Antibody Fv design against a viral metagenome glycosyltransferase

This site mixes exposed hydrophobic side chains with acids and lysines, so a binder must cover greasy surface while accommodating charges of both signs. The target is a glycosyltransferase from a viral metagenome, possibly a single domain of it. All structures and binding outcomes here come from evaluating computed models, not from measurement.

Target: MLITKKFNHGLGILPVSLFVELCSPNLDINKLYKEITDTRCNDIIFFNNISENADCLRWILPRLISDGCFVSLVMKHDILYDLPCNRVICFLNCSSFQSEFKKTKLQLFTENDIVVVYGDFVIDRINKCLNLLKKIELKSKVLFYYKDRNELTALLDNGIDFVFPYEGKLFIT

Starting Fv: VH: EVQLVESGGGLVQPGGSLRLSCAASGFTIGNYYMSWVRQAPGKGLEWVSLIEAFGSDTYYADSVKGRFTISRDNSKNTLYLQMNSLRAEDTAVYYCARDLFMRLPGTLAVWGQGTLVTVSS VL: DIQMTQSPSSLSASVGDRVTITCQASQDSLIYVNWYQQKPGKAPKLLIYDDDKLQTGVPSRFSGSGSGTDFTFTISSLQPEDIATYYCQQHFGRRLTFGQGTKVEIK

A model of the two together, with the target as the first chain:
Amino acid sequence: MLITKKFNHGLGILPVSLFVELCSPNLDINKLYKEITDTRCNDIIFFNNISENADCLRWILPRLISDGCFVSLVMKHDILYDLPCNRVICFLNCSSFQSEFKKTKLQLFTENDIVVVYGDFVIDRINKCLNLLKKIELKSKVLFYYKDRNELTALLDNGIDFVFPYEGKLFIT
Amino acid sequence: EVQLVESGGGLVQPGGSLRLSCAASGFTIGNYYMSWVRQAPGKGLEWVSLIEAFGSDTYYADSVKGRFTISRDNSKNTLYLQMNSLRAEDTAVYYCARDLFMRLPGTLAVWGQGTLVTVSS
Amino acid sequence: DIQMTQSPSSLSASVGDRVTITCQASQDSLIYVNWYQQKPGKAPKLLIYDDDKLQTGVPSRFSGSGSGTDFTFTISSLQPEDIATYYCQQHFGRRLTFGQGTKVEIK
């Protein structure tokens, strides 16, 4: 059984969105579709266990998009490109950025896509990430996560695997 | 079964216009990046145009930009290439192709049989 | 646009021979390279994608490798049905570029 959550995403980066956490590999597709459509929210973000639920998602995602929903998938470096969506929100670890970079095909991302770089930031790692991103003329927004222990803990307690930008000194779009 | 069938090729004079169609079956055309690729007689493959999945953004090779327009009609599951101001160098077999992935362009996994366009006085 | 220079332009080999075709990109831009087979009078067929991944239903005698600007396509043991023209193709952004092709014949 999936647990569906709704957040007011008032940070000014994304519209108010329905967050759908995929908690179980044995999804009830019809129940999930009804729960989503009953919210009447047009901006849907799926996160956690994307690959474990890929078969279910191959059914539900095209139908949501055909209904006029804007669908986002939160994924790490091993992106499932056979899943339809309007936006990928891709989390890349700063310390392993170079090895994850080619696997994600970032140069093919659109302006709708979002890259979130996380991990222990030191200036040398940040500069390496920026230099690689400049080489490919990346079209997507790039967000660097600065750890805020309270915000990170709250997101993890709700099963969210991604972070939004913390207002800090380093914000790159 | 996934299939693409081109039509609308033929003989046209320089400066003329022609519209190619590509009928898709076995999949929803709006969910995939779609391309036109051409091959002049005895020559290699040349990418012509691309339309984005889940949208209407279009991209063109420099040789056809401003003269050709790619479009699709999702209700008819059909891709189009409107060719205007045709030149002799546009003579080729025109293929439509579907990308392998719904999310990414650039890997042409499904091809039609092609339709011949001849531009000659 | 990134140019793809394919070598050789043609080759002849015997059944069972190892065949190697190379493609060189004009820039090191973190491109991905695909390989296609085209038999006379037929549409191209995708064999290898993302440098080294085998497309579903393609025999394992076909392989790809390479990085940076240098990419290689190999037929480990040439078969009679492999007579075709082979194309490399790169993509970067929303623009695709093909090599000029390599015609493979049986001696």

H: and L: mark the binder's heavy and light chains, each numbered sequentially; unprefixed residues belong to the target. Each mutant is built on and compared with the template, the best design so far.

Mutant 1. L:D51N alters a CDR-L2 aspartate that forms a salt bridge with K102. Introduce it and what you get is a predicted decline in binding. No reliable pose emerges. Asparagine keeps the size but drops the charge, so the lost attraction probably matters in this template, which stays.

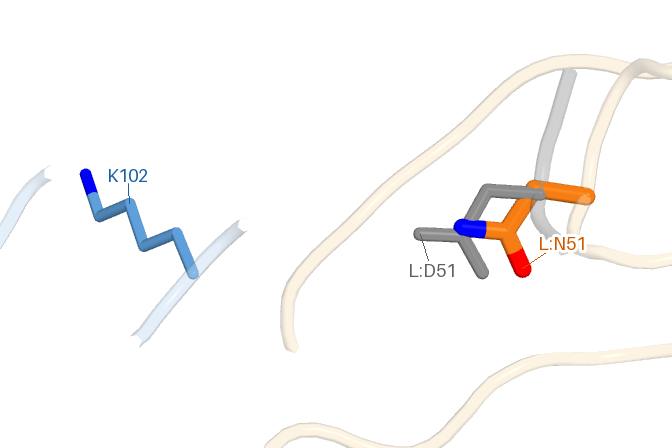
L:D51N near K102, with the old side chain gray, the new one orange and target residues blue. Each close-up shows one of several predicted models, with close polar atoms joined by dashes; a bond that most other predictions lack is treated as absent in the text.

Mutant 2. H:F101V shrinks a CDR-H3 ring resting on Y81, and L:R94K replaces a CDR-L3 arginine that hydrogen-bonds to the L108 backbone near K139. The binder with both should, by prediction, bind less avidly than the template. Its placement is uncertain. Valine's shorter reach or lysine's more limited hydrogen bonding could be responsible, and neither is kept.

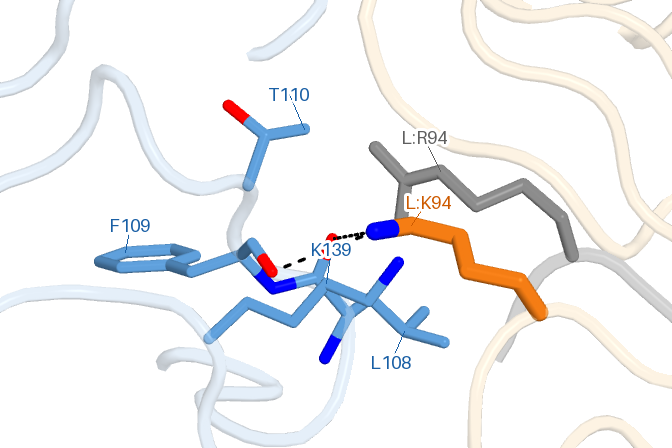
L:R94K with L108, F109, T110 and K139.

Mutant 3. L:G93R adds a side chain where CDR-L3 only grazes Q107 and L108. The model says it strengthens the interface. The arginine forms a salt bridge with E137, the likely source of the gain. L:R94 also no longer sits near the like-charged K139, and H:F54 reaches P62. This becomes the template.

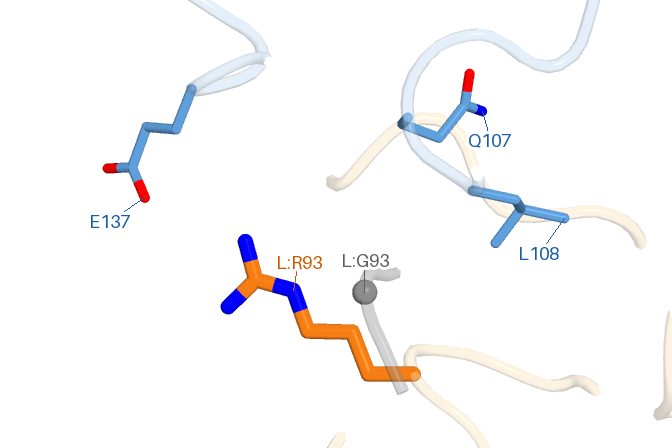
L:G93R with Q107, L108 and E137.

Mutant 4. H:N31I changes a CDR-H1 residue that brushes P62. L:Y32N removes a CDR-L1 tyrosine that lies against K102, K105 and Q107 and hydrogen-bonds to the K102 backbone. Against the template, this mutant loses heavily on predicted affinity. No dependable pose is found. Losing the well-connected ring is the likelier cause, though it is not isolated. Both are dropped.

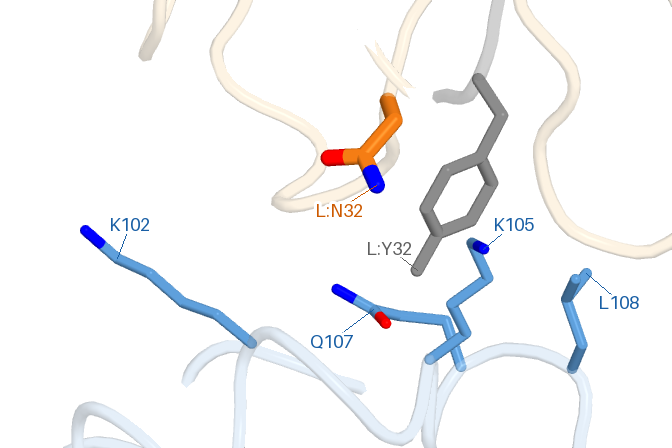
L:Y32N with K102, K105, Q107 and L108.

Mutant 5. H:F54W enlarges a CDR-H2 ring touching P62, I65 and P84, while L:D51W and L:R93G replace the salt-bridge partners of K102 and E137. Here's what they do to this binder: they leave predicted affinity about unchanged. The pose shifts, H:W54 meets N86, L:W51 leans on K102, and H:R103 leaves Y81. New salt bridges from H:E52 and H:D57 to K139 may offset those lost. The template stays.

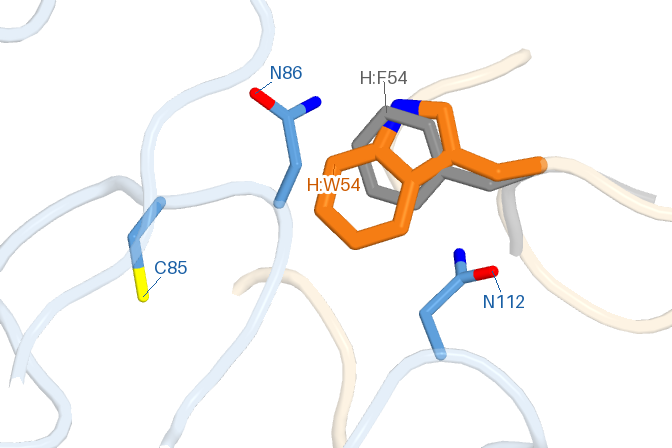
H:F54W with C85, N86 and N112, the old binder overlaid on the new pose.

Mutant 6. H:N31Y puts a ring at the position skimming P62, and L:I31L replaces a residue with a backbone hydrogen bond to K102. Introduce these and you get a predicted improvement in binding. In a shifted pose, H:Y31 covers P84 and H:F54 trades P62 for C85 and N86, while L:L31 has no stable contact and H:R103 leaves Y81. Better burial around P84 may explain the gain, though the mutations share the credit. Both enter the template.

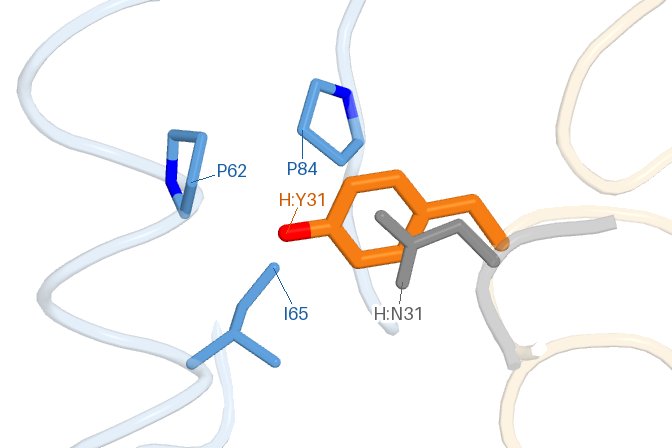
H:N31Y with P62, I65 and P84, the old binder overlaid on the new pose.

Mutant 7. H:F54G strips the ring from I65, P84, C85 and N86. H:T107K changes a CDR-H3 residue with no lasting contact, and L:R94F removes the arginine bonded to the L108 and F109 backbone. This binder is expected to bind far less avidly than the template. It cannot be placed reliably. Uncovering the P84 patch is a plausible cause, but the effects are inseparable. None is kept.

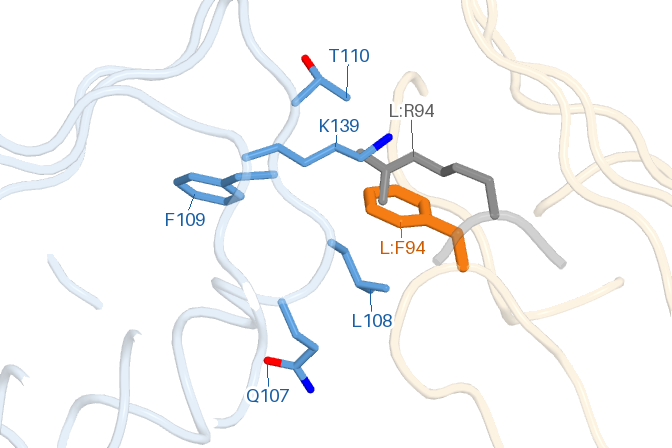
L:R94F with Q107, L108, F109, T110 and K139.

Mutant 8. H:Y31M replaces the ring on P84. L:L30G removes a leucine touching the target's F101, K135 and I136, with a backbone hydrogen bond to Q107. L:Y32W enlarges the tyrosine against K102, K105 and Q107. The model says the set greatly weakens the interface. No convincing pose results. Tryptophan may fit poorly where tyrosine sat, but the other mutations could contribute. The template stays.

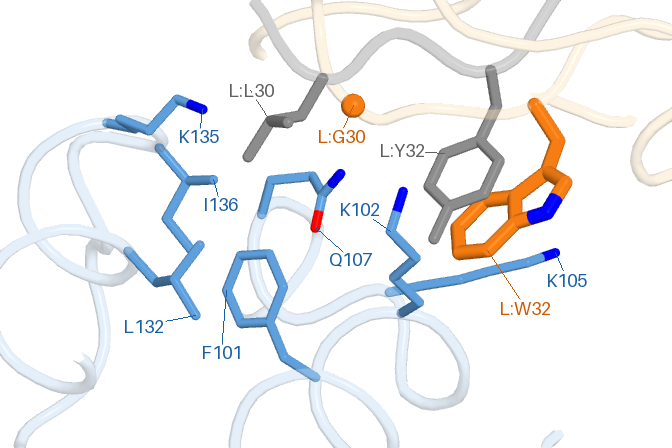
L:Y32W and L:L30G with target residues F101, K102, K105, Q107, K135 and I136.

Mutant 9. H:D57Y replaces a CDR-H2 acid close to the acidic E111, L:L30G again removes the leucine on F101, K135 and I136, and L:H91I changes a CDR-L3 histidine against L108. Against the template, this mutant wins on predicted affinity. H:Y57 lies along E111, L:I91 stays on L108, and L:G30 makes only glancing contact. L:S29 and L:R94 gain hydrogen bonds to Q107, while L:Y32 loses its bond to K102. Relieved repulsion and a more hydrophobic partner for L108 may both help. All three carry forward.

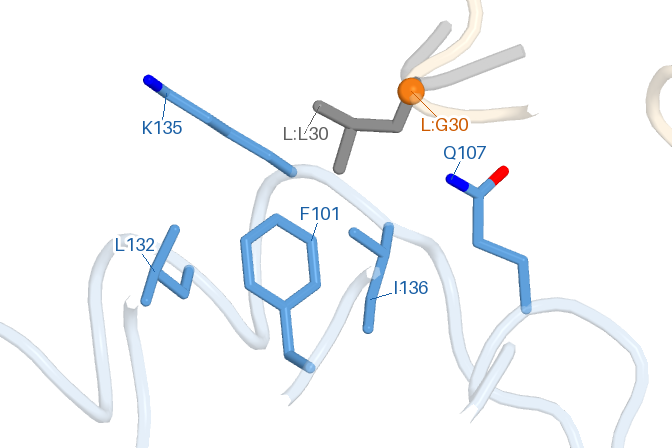
L:L30G with target residues F101, Q107, L132, K135 and I136.

Mutant 10. H:G55S alters a CDR-H2 glycine with no persistent target contact. Here's what it does: it keeps predicted affinity about level. The serine also stays clear of the target, which probably explains the tie. It is not adopted.

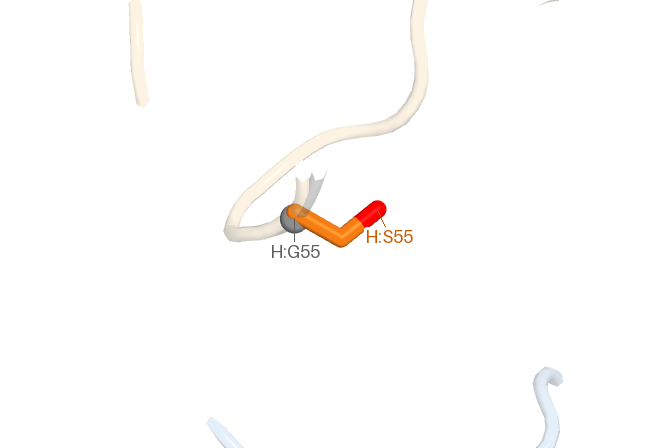
H:G55S, with no target residue near enough to draw.

Mutant 11. H:T107Q and L:L96I change CDR3 residues that lack consistent target contacts. Introduce them and you get no real shift in predicted binding. H:Q107 just reaches K105, L:I96 remains out of contact, and L:I91 slips off L108. Both positions seem peripheral, and the template stays.

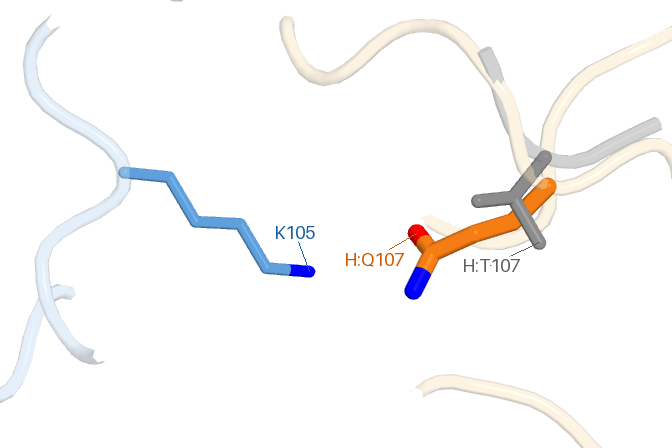
H:T107Q with K105.

Mutant 12. H:F101M replaces the ring on Y81, H:T107Q lengthens the non-contacting threonine, and L:S29T changes a CDR-L1 serine with a backbone hydrogen bond to Q107. The binder with all three is predicted to bind far less avidly than the template. Yet H:M101 still meets Y81, L:T29 keeps the bond, H:Q107 brushes K105, and H:Y59 settles against K139. These contacts do not explain the drop. The set is discarded.

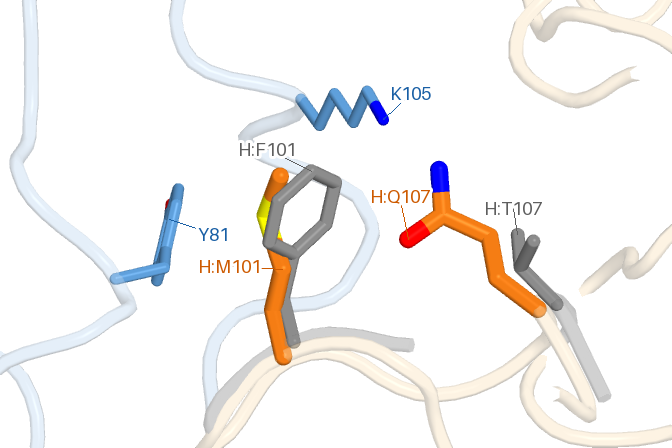
H:F101M and H:T107Q with Y81 and K105.

Mutant 13. H:G30L fills out a non-contacting CDR-H1 glycine, and H:F101M again replaces the ring on Y81. L:R94F removes an arginine that bonds to the backbone from Q107 to F109 and lies against L108 and K139. The model says they leave the interface about as strong as before. H:L30 grazes I65, H:M101 holds Y81, and L:F94 covers L108 and K139, while H:F54 loses P84 and H:R103 loses V88. Relief from repulsion by K139 may balance the lost hydrogen bonds. The template stays.

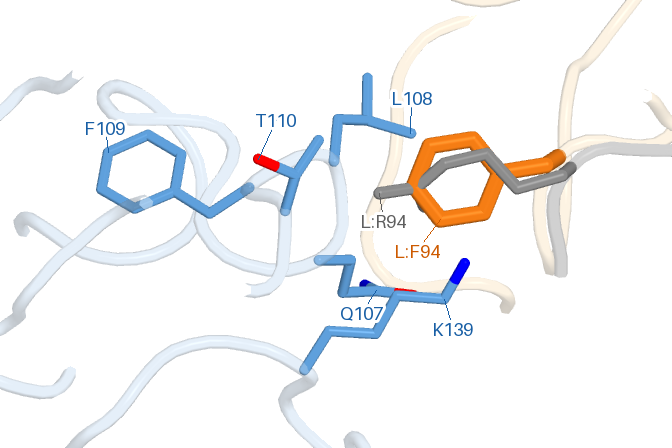
L:R94F with Q107, L108, F109, T110 and K139.

Mutant 14. H:T107Q alone replaces the threonine that sits clear of the target. Against the template, it roughly ties on predicted affinity. The glutamine's touch on K105 seems too light to matter, and K139 parts from both H:Y59 and L:R94. It is not adopted.

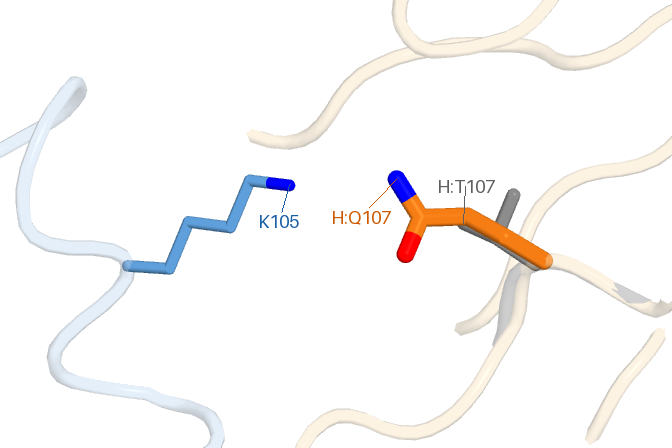
H:T107Q with K105.

Mutant 15. L:S29T alone adds a methyl to the serine bonded to Q107. Here's what it does: it leaves predicted affinity essentially unchanged. The backbone hydrogen bond survives, probably because it depends little on the side chain. The template stays. No single mutation from mutant 12 therefore seems to account for that loss.

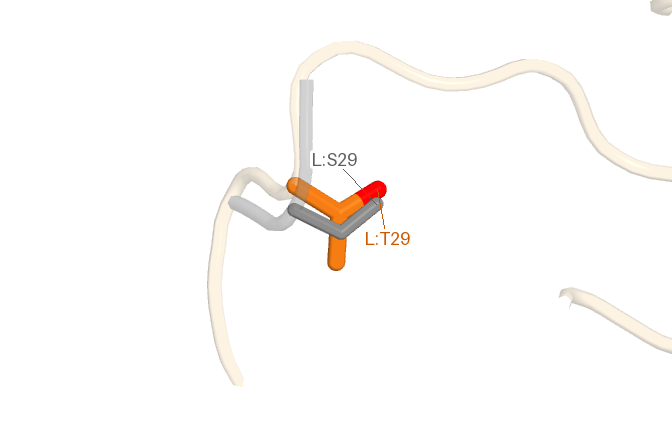
L:S29T, with no target residue near enough to draw.

Mutant 16. H:Y31E puts an acid in place of the ring on P62, I65 and P84. H:M102A trims a CDR-H3 methionine that spans D82, L83 and P84 and pairs backbone to backbone with Y81. H:P105G removes a proline on L108. Introduce these and you get a steep predicted decline in binding. All three replacements only skim the target. Lost hydrophobic burial probably outweighs the new polar contacts, including a restored salt bridge from L:D51 to K102. None is kept.

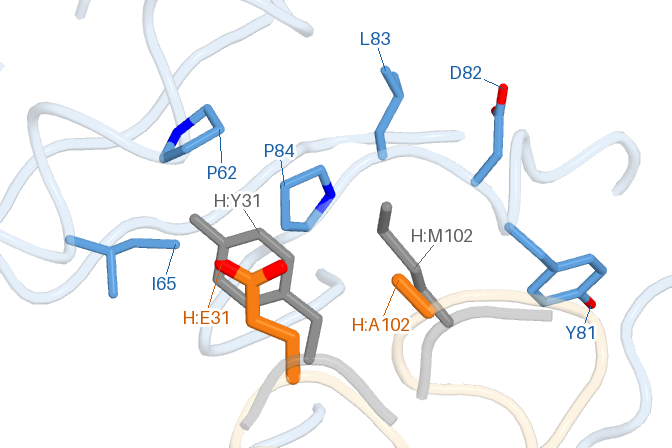
H:M102A and H:Y31E with P62, I65, Y81, D82, L83 and P84.

The best design is mutant 9, carrying H:N31Y, H:D57Y, L:L30G, L:I31L, L:H91I and L:G93R. Its interface is modelled with confidence, and it is predicted to bind far better than the start.

Final Fv: VH: EVQLVESGGGLVQPGGSLRLSCAASGFTIGYYYMSWVRQAPGKGLEWVSLIEAFGSYTYYADSVKGRFTISRDNSKNTLYLQMNSLRAEDTAVYYCARDLFMRLPGTLAVWGQGTLVTVSS VL: DIQMTQSPSSLSASVGDRVTITCQASQDSGLYVNWYQQKPGKAPKLLIYDDDKLQTGVPSRFSGSGSGTDFTFTISSLQPEDIATYYCQQIFRRRLTFGQGTKVEIK

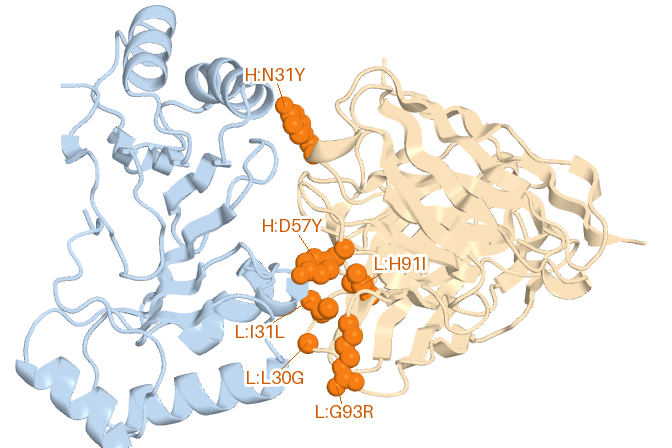
The final complex, with the target pale blue, the binder pale orange and side chains that differ from the start as orange spheres.

The predictions favor large hydrophobic side chains around I65 and P84: rings at H:31 and H:54, with methionine at H:102. Y81 takes phenylalanine at H:101, or methionine in some combinations. L108 is covered by H:L104, H:P105, L:L31 and L:I91. Tyrosine at L:32 lies against K102 and K105, and both mutants replacing it fare badly, though each carries other changes.

Among the charges, the predictions favor arginine at L:93 for E137, the best-isolated gain. The best design also pairs L:D50 with K105 and sets a neutral ring at H:57 beside E111. L:R94 supplies hydrogen bonds to the Q107 to F109 backbone, although phenylalanine there can be tolerated. Avoid shrinking or charging the hydrophobic core, neutralizing an acid paired with a lysine without compensation, and assuming that individually tolerated mutations will combine safely.